The target was a DUF2057 domain-containing protein from Shewanella.

Target sequence: MYRGILLAIGLVASGVSLADDFQVSSQITLQDELLGTPTLLVNQAQAEYVMLGEQYRFSVNVTQHNEAQVLVDFSLSGKGYDTQSQVLIDLDKAVVLDFDDQQFRFLINKVSG

Starting minibinder sequence: PEKLIAKMRRRFPTENGFVDVNVYLYEKDGEKFYRARFPDGREYELPPGGLRERLLEIIEELQ

Folding the sequences together gives this model.
Amino acid sequence: MYRGILLAIGLVASGVSLADDFQVSSQITLQDELLGTPTLLVNQAQAEYVMLGEQYRFSVNVTQHNEAQVLVDFSLSGKGYDTQSQVLIDLDKAVVLDFDDQQFRFLINKVSG
Amino acid sequence: PEKLIAKMRRRFPTENGFVDVNVYLYEKDGEKFYRARFPDGREYELPPGGLRERLLEIIEELQ
């Protein structure tokens, strides 16, 4: 008969990101054609993605940089595009980023603060 | 004094595999420009328009 010792290796990994969740409201344009206007809820430093139609994938990762700003790591891929970009932008303020033939409009808010 | 606005990695397919180009967007005195660093270590300063086409030209020269 074996003696069992239960070691509680329970780290509560759930719930921490809820305090820092962001809403990313976006408008994504390629060569003057609107690809989509996705809105995503993302956890701090966790990438999320969405398809824009059947041919493009948009991915975004948001990390709090300071009280008023976030570091946004995002990518657009499909139909010969494979671009990953990193920018520092203000929270709660719409921004337009023009990268040659790619335009991104972002509004990022904290939703669980 | 130039200000870095964005860091980008652009990946281009070629007949010989992928070429990754690191692209940096700067602003100086209200004017934007790119610097592009290729895998062989060469760096090019490029105007804001027509970036994709110019990068493809350079990739073709490196093949």

Every structure and binding outcome described here was predicted by computation, not measured.

Candidate 1 introduced Ile5Val, Lys7Leu, Arg9His and Arg10Val into the first strand of the starting binder, the initial reference. Ile5 had grazed target Gln86 and Val87, and Arg10 had rested on target Thr83. Lys7 and Arg9 had paired through their backbones with target Gln86 and Gln84, respectively, and Arg9 had formed a salt bridge with target Asp82. Predicted binding was far weaker, and the reference was retained. No reliable complex emerged, possibly because the strand lost positive charge near an acidic surface.

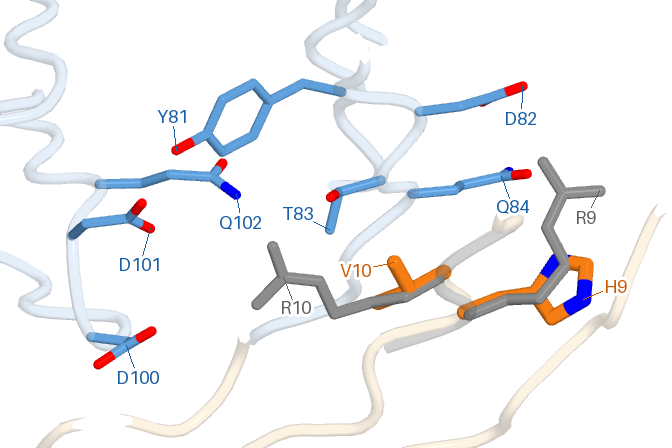
Arg10Val and Arg9His overlaid on the earlier pose near target Asp82 and Thr83, with old side chains gray, new ones orange and target residues blue. Here and below, any dashes link polar atoms that lie close in one sampled model; the discussion ignores those that don't recur across predictions.

Candidate 2 combined Ala6Glu, Lys7Arg, Arg10Lys and Arg52His. Ala6 had touched target Phe99, Lys7 target Gln86, and Arg10 target Thr83. Arg52, in the helix, had lain against target Tyr81 and hydrogen-bonded with target Gly80 and Asp100. Predicted binding was essentially unchanged, so the reference stayed. Glu6 and Lys10 preserved the packing, Arg7 bonded to target Ser85 instead, and His52 lost the Gly80 bond. Added binder contacts with target Thr83 and Phe99 may have offset the losses.

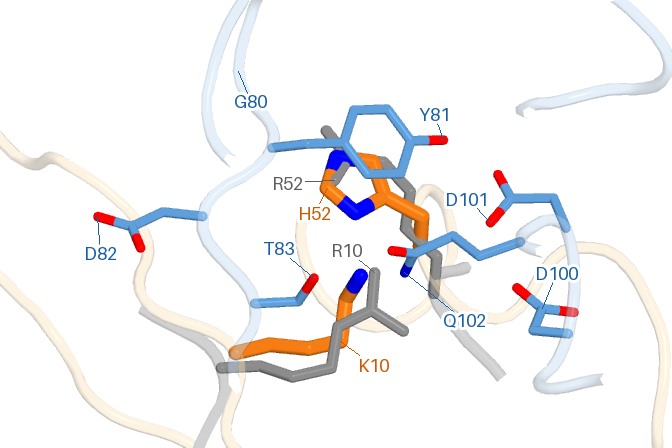
Arg10Lys and Arg52His near target Gly80, Tyr81 and Thr83.

Candidate 3 carried Ala6Leu and Arg10Asn, at strand positions touching target Phe99 and Thr83, respectively. The pair was computed to be highly favorable, and this design became the reference. Both contacts persisted, binder Met8 gained packing against target Thr83 and Gln84, and the backbone of binder Lys7 switched from target Gln86 to Ser85. Leucine may have covered the phenylalanine ring better, although neither mutation was tested alone.

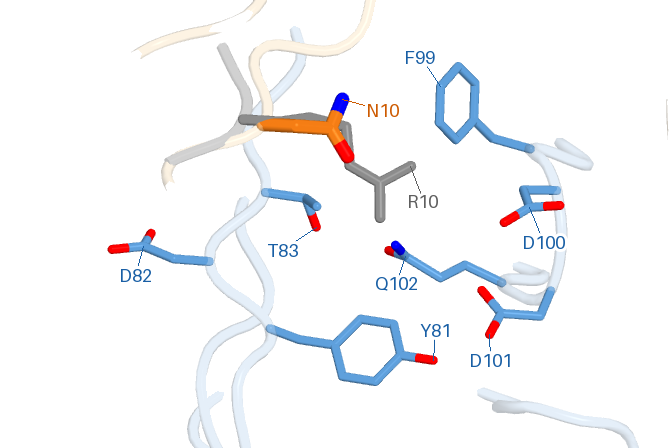
Arg10Asn near target Thr83 and Phe99.

Candidate 4 made Lys7Arg and Asn10Arg, where Lys7 had bonded to target Ser85 and Asn10 had contacted target Thr83. Predicted binding fell sharply, and candidate 3 remained the reference. Arg7 paired with target Gln86 and Arg10 formed a salt bridge with target Asp100, but binder Val23 and Leu25 lost contact with target Phe99. The lost hydrophobic packing may have outweighed the new charge pair.

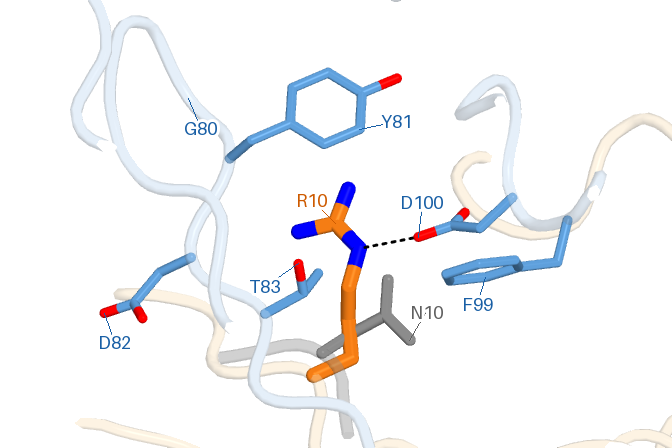
Asn10Arg near target Tyr81, Thr83 and Asp100.

In candidate 5, Leu6Ala and Lys7Arg replaced the residues contacting target Phe99 and Ser85, respectively. The combination was computed to be strongly unfavorable and was dropped. The binder could not be placed reliably, perhaps because alanine offered less hydrophobic surface and nothing compensated.

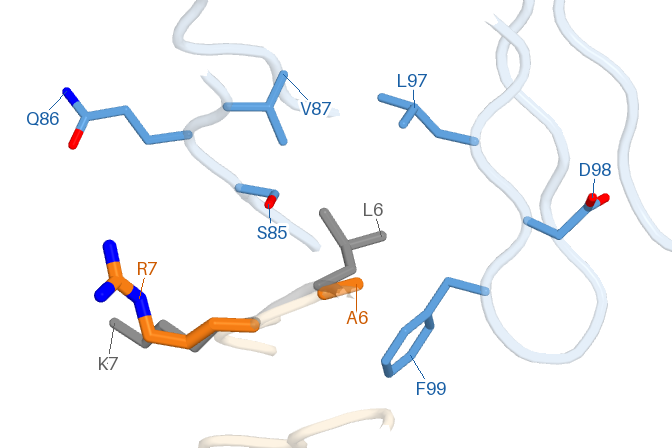
Leu6Ala and Lys7Arg overlaid on the earlier pose near target Ser85, Gln86 and Phe99.

Candidate 6 contained Asn10Trp and Arg11His. Asn10 had touched target Thr83, while Arg11 had packed against target Asp82 and paired with its backbone. Predicted binding was much weaker, leaving the reference in place. Trp10 reached target Tyr81, Thr83 and Phe99, and His11 kept the Asp82 contacts, but binder Arg9 lost its salt bridge. Reduced positive charge or a strand displaced by the bulky indole could have been responsible.

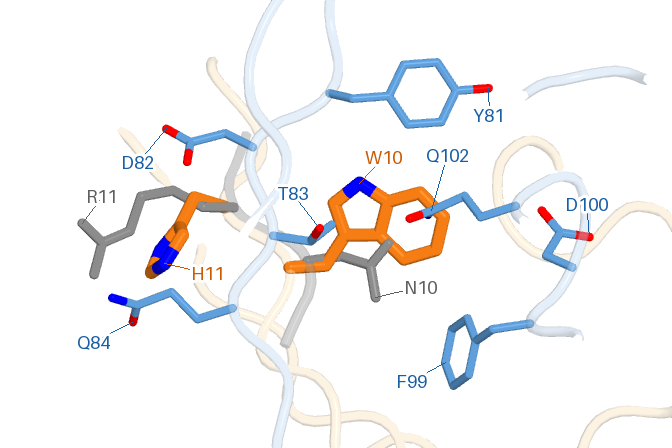
Asn10Trp and Arg11His near target Tyr81, Asp82, Thr83 and Phe99.

Candidate 7 joined Leu6Ala and Lys7Arg with Lys32Leu and Gly50Arg. Leu6 and Lys7 had contacted target Phe99 and Ser85. Lys32, in the third strand, had no persistent partner, and Gly50, in the loop before the helix, had only brushed target Asp100. Predicted binding was stronger, and all four mutations were carried forward. Ala6 touched target Val87 and Phe99, Arg7 paired with target Gln86, Leu32 packed against target Asp98, and the Arg50 backbone bonded to target Asp100, although the salt bridge of binder Arg9 was absent. Comparison with candidate 5 attributed the recovery to Lys32Leu, Gly50Arg or both, plausibly through better anchoring at the target's acidic loop.

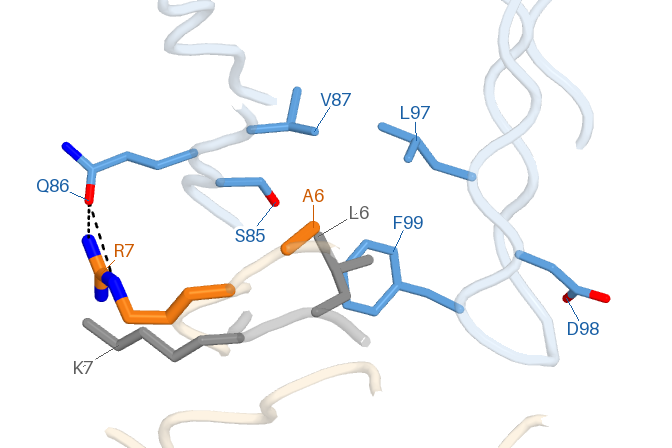
Leu6Ala and Lys7Arg near target Gln86, Val87 and Phe99.

Candidate 8 added Asn10Arg and Pro13Glu. Asn10 now only skimmed target Asp82, Thr83 and Gln102, and Pro13 had no lasting target contact. The mutations were computed to be favorable, making this the reference. Arg10 packed against target Thr83, bonded to the backbone of target Phe99 and formed a salt bridge with target Asp101, while binder Tyr34 gained a hydrogen bond to target Asp100. Glu13 made no lasting contact, though removing proline might have helped the strand. Given candidate 4, any benefit of Arg10 seemed to depend on its surroundings.

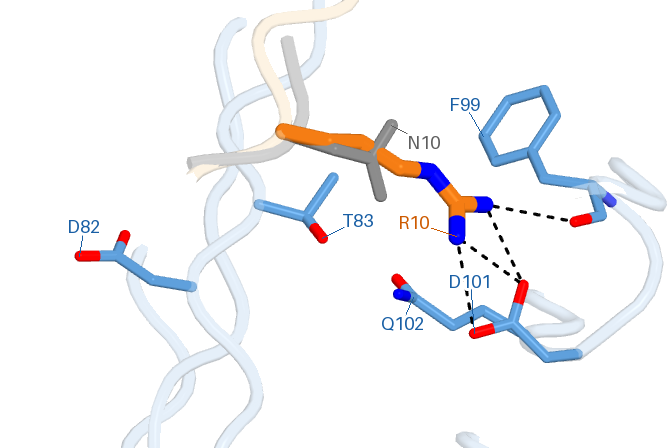
Asn10Arg near target Thr83, Phe99 and Asp101.

Candidate 9 tested Met8His and Arg52Pro. Met8 had lain against target Ser85 and Phe99, and Arg52 against target Tyr81 while bonding to the backbone of target Gly80. Predicted binding weakened greatly, and neither mutation was kept. His8 added a hydrogen bond to Ser85, but Pro52 contacted target Phe99 and Asp100 instead of the former partners. Binder Arg10 and Arg11 also lost bonds to the target backbone, suggesting that this end of the strand had loosened.

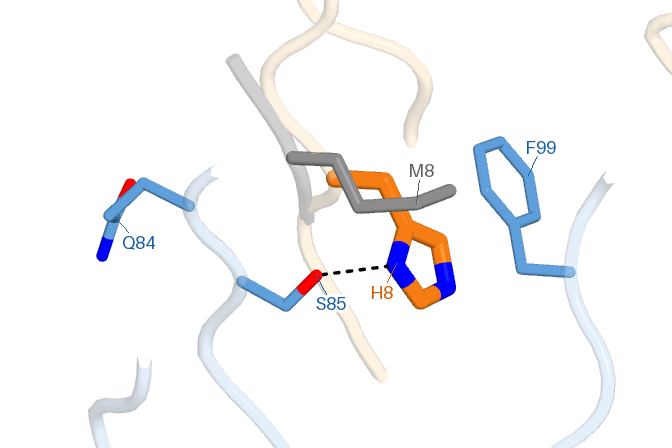
Met8His near target Gln84, Ser85 and Phe99.

Candidate 10 comprised Arg9Ser, Gly49Tyr, Leu51Trp and Arg52Lys. Arg9 had engaged target Asp82 and Gln84, the Gly49 and Leu51 backbones had bonded to target Asp100, and Arg52 had contacted target Gly80 and Tyr81. The set was computed to be very unfavorable and was discarded. No dependable binding mode was found. Serine could not form the salt bridge, and the large rings may have crowded Asp100.

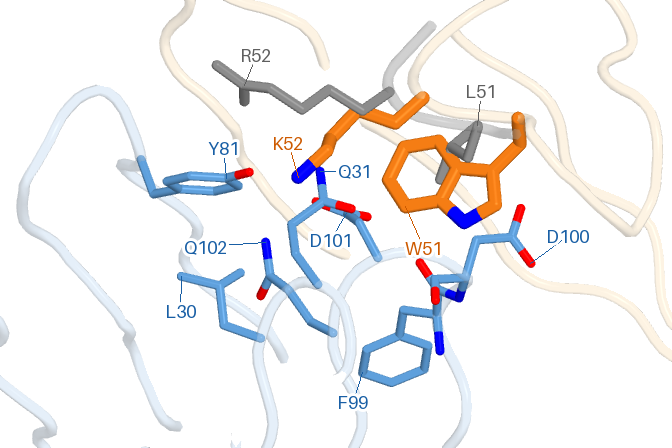
Arg52Lys and Leu51Trp overlaid on the earlier pose near target Tyr81, Phe99 and Asp100.

In candidate 11, Gly49Lys and Arg50Pro altered loop residues whose backbones had bonded to target Asp100. Predicted binding was far weaker, and the reference stood. The position of the binder was uncertain. Proline lacks the amide hydrogen needed to bond to a carboxylate, and the loop may have required glycine's flexibility.

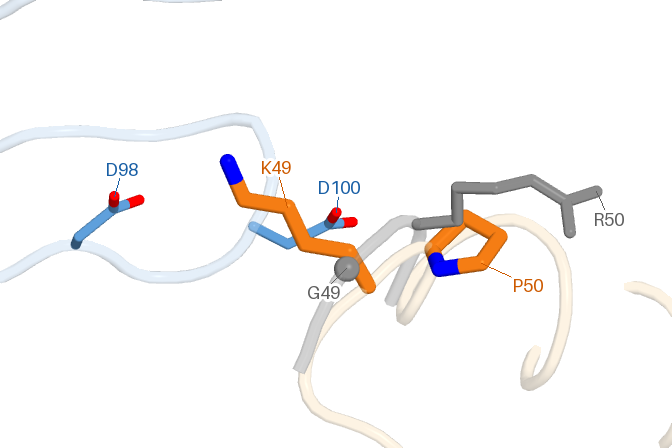
Gly49Lys and Arg50Pro near target Asp98 and Asp100.

Candidate 12 introduced Tyr34Arg, Pro48Ala, Arg50Gln and Arg52Ser. Tyr34 and the Arg50 backbone had bonded to target Asp100, which Pro48 had touched lightly, and Arg52 had contacted target Gly80 and Tyr81. These changes were computed to be highly unfavorable and were not adopted. Arg34 formed a salt bridge with target Asp98, Ser52 bonded to target Asp101, and Ala48 and Gln50 kept their predecessors' contacts. The new interactions apparently did not replace those lost by Tyr34 and Arg52, or the vanished bond from binder Arg10 to target Phe99.

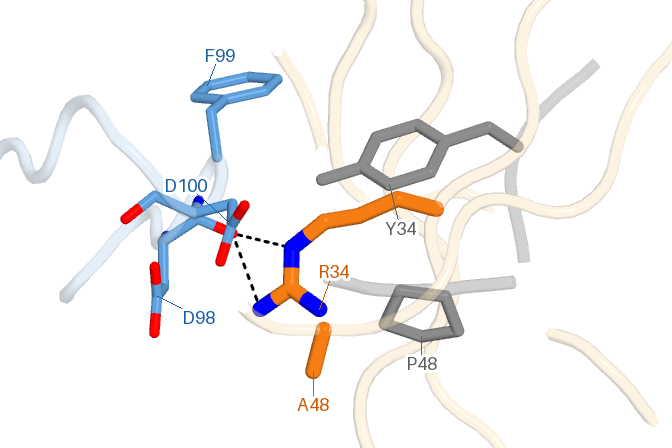
Tyr34Arg and Pro48Ala near target Asp98, Phe99 and Asp100.

Candidate 13 carried Arg7Gln and Arg10Lys. Arg7 had paired with the backbone of target Gln86, and Arg10 had engaged target Thr83, Phe99 and Asp101. Predicted binding dropped steeply, so candidate 8 was retained. No reliable complex was obtained. Lys10 had been tolerated in candidate 2, but here it may have been unable to reproduce arginine's more extensive hydrogen bonding; Gln7 also removed a charge.

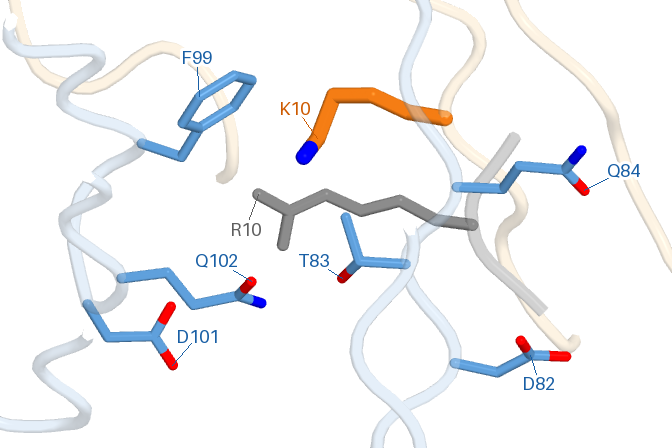
Arg10Lys near target Thr83, Phe99 and Asp101.

Candidate 14 replaced the same arginines, with the same target partners, through Arg7Asn and Arg10Tyr. Much weaker binding was predicted, and the reference was unchanged. Asn7 preserved the backbone pairing, whereas Tyr10 kept only the packing against target Thr83. Losing the bonds to target Phe99 and Asp101 probably contributed.

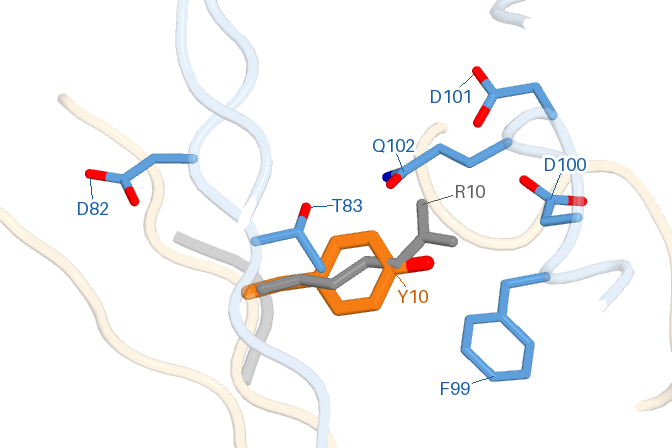
Arg10Tyr near target Thr83, Phe99 and Asp101.

Candidate 15 combined Arg9Gln and Gly49Ser, at positions that had bonded to target Asp82 and Gln84 and to target Asp100, respectively. The pair was computed to be strongly unfavorable and was set aside. The binding mode was unresolved. Glutamine removed the charge facing Asp82, and even serine may have strained the loop.

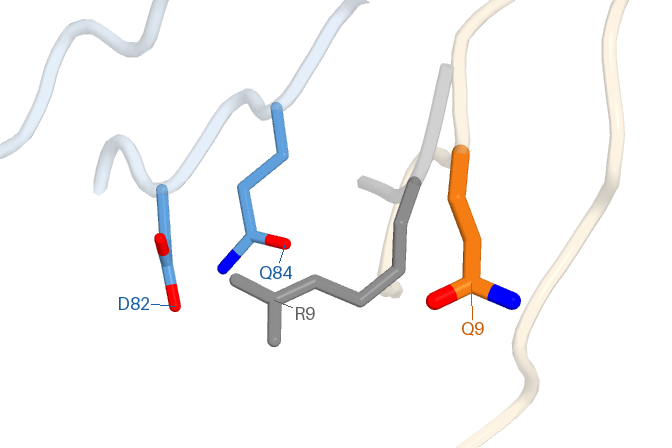
Arg9Gln near target Asp82 and Gln84.

Candidate 16 made Arg7Tyr and Arg11Glu, where the arginine backbones had paired with target Gln86 and Asp82, respectively. Predicted binding was far weaker, and both mutations were rejected. The binder had no well-defined placement, possibly because Glu11 brought a negative charge beside Asp82.

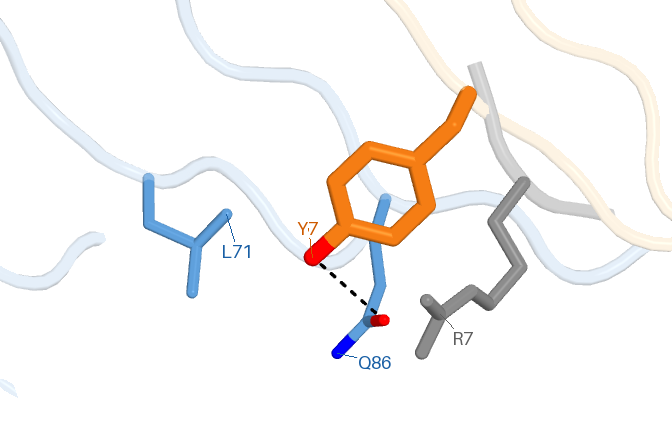
Arg7Tyr near target Leu71 and Gln86.

Candidate 17 contained Met8Thr, Arg9Gln, Gly49Lys and Arg50Asp. Met8 had packed against target Ser85 and Phe99, Arg9 had engaged target Asp82 and Gln84, and both loop residues had bonded to target Asp100. The combination was computed to be very unfavorable and was not carried forward. No credible complex resulted. Reduced packing, the missing salt bridge and repulsion between binder Asp50 and target Asp100 were all possible causes.

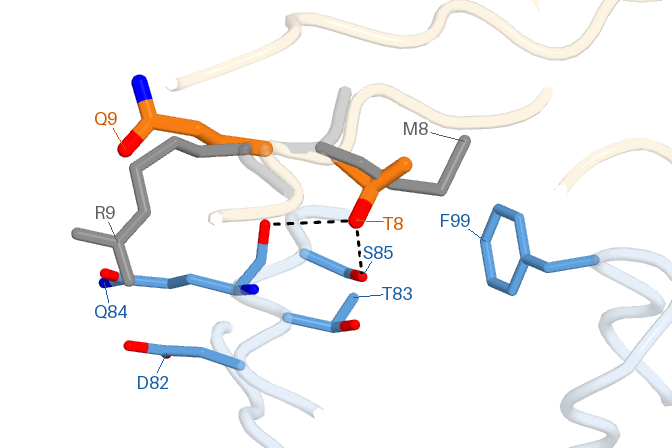
Met8Thr and Arg9Gln near target Asp82, Ser85 and Phe99.

Candidate 8 was the best design overall, with a confidently modelled interface and far stronger predicted binding than the start. Its net mutations were Lys7Arg, Pro13Glu, Lys32Leu and Gly50Arg.

Final sequence: PEKLIARMRRRFETENGFVDVNVYLYEKDGELFYRARFPDGREYELPPGRLRERLLEIIEELQ

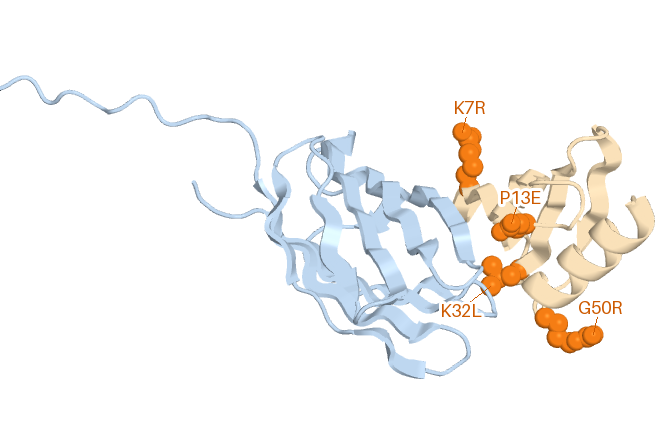
The final complex, with the target pale blue, the binder pale orange and side chains differing from the start as orange spheres.

The predictions favored a binder strand paired with target Asp82, Gln84 and Gln86 through the backbones of residues 11, 9 and 7. In the best design all were arginines, with binder Arg9 and Arg10 balancing target Asp82 and Asp101. Nonpolar binder residues 6, 8 and 25 covered target Phe99. Target Asp100 was held by binder Tyr34 and the backbone of residues 49 to 51, while binder Arg52 lay against target Tyr81 and bonded to target Gly80.

Because mutations were always made in groups, individual preferences remained inferences. The predictions favored keeping Gly49 and Arg9 in the binder, as every candidate replacing either lost a reliable binding mode. They argued against aromatic residues at binder position 10, proline at 50 or 52, acidic residues at 11 or 50, and giving up the packing around target Phe99 for an additional salt bridge.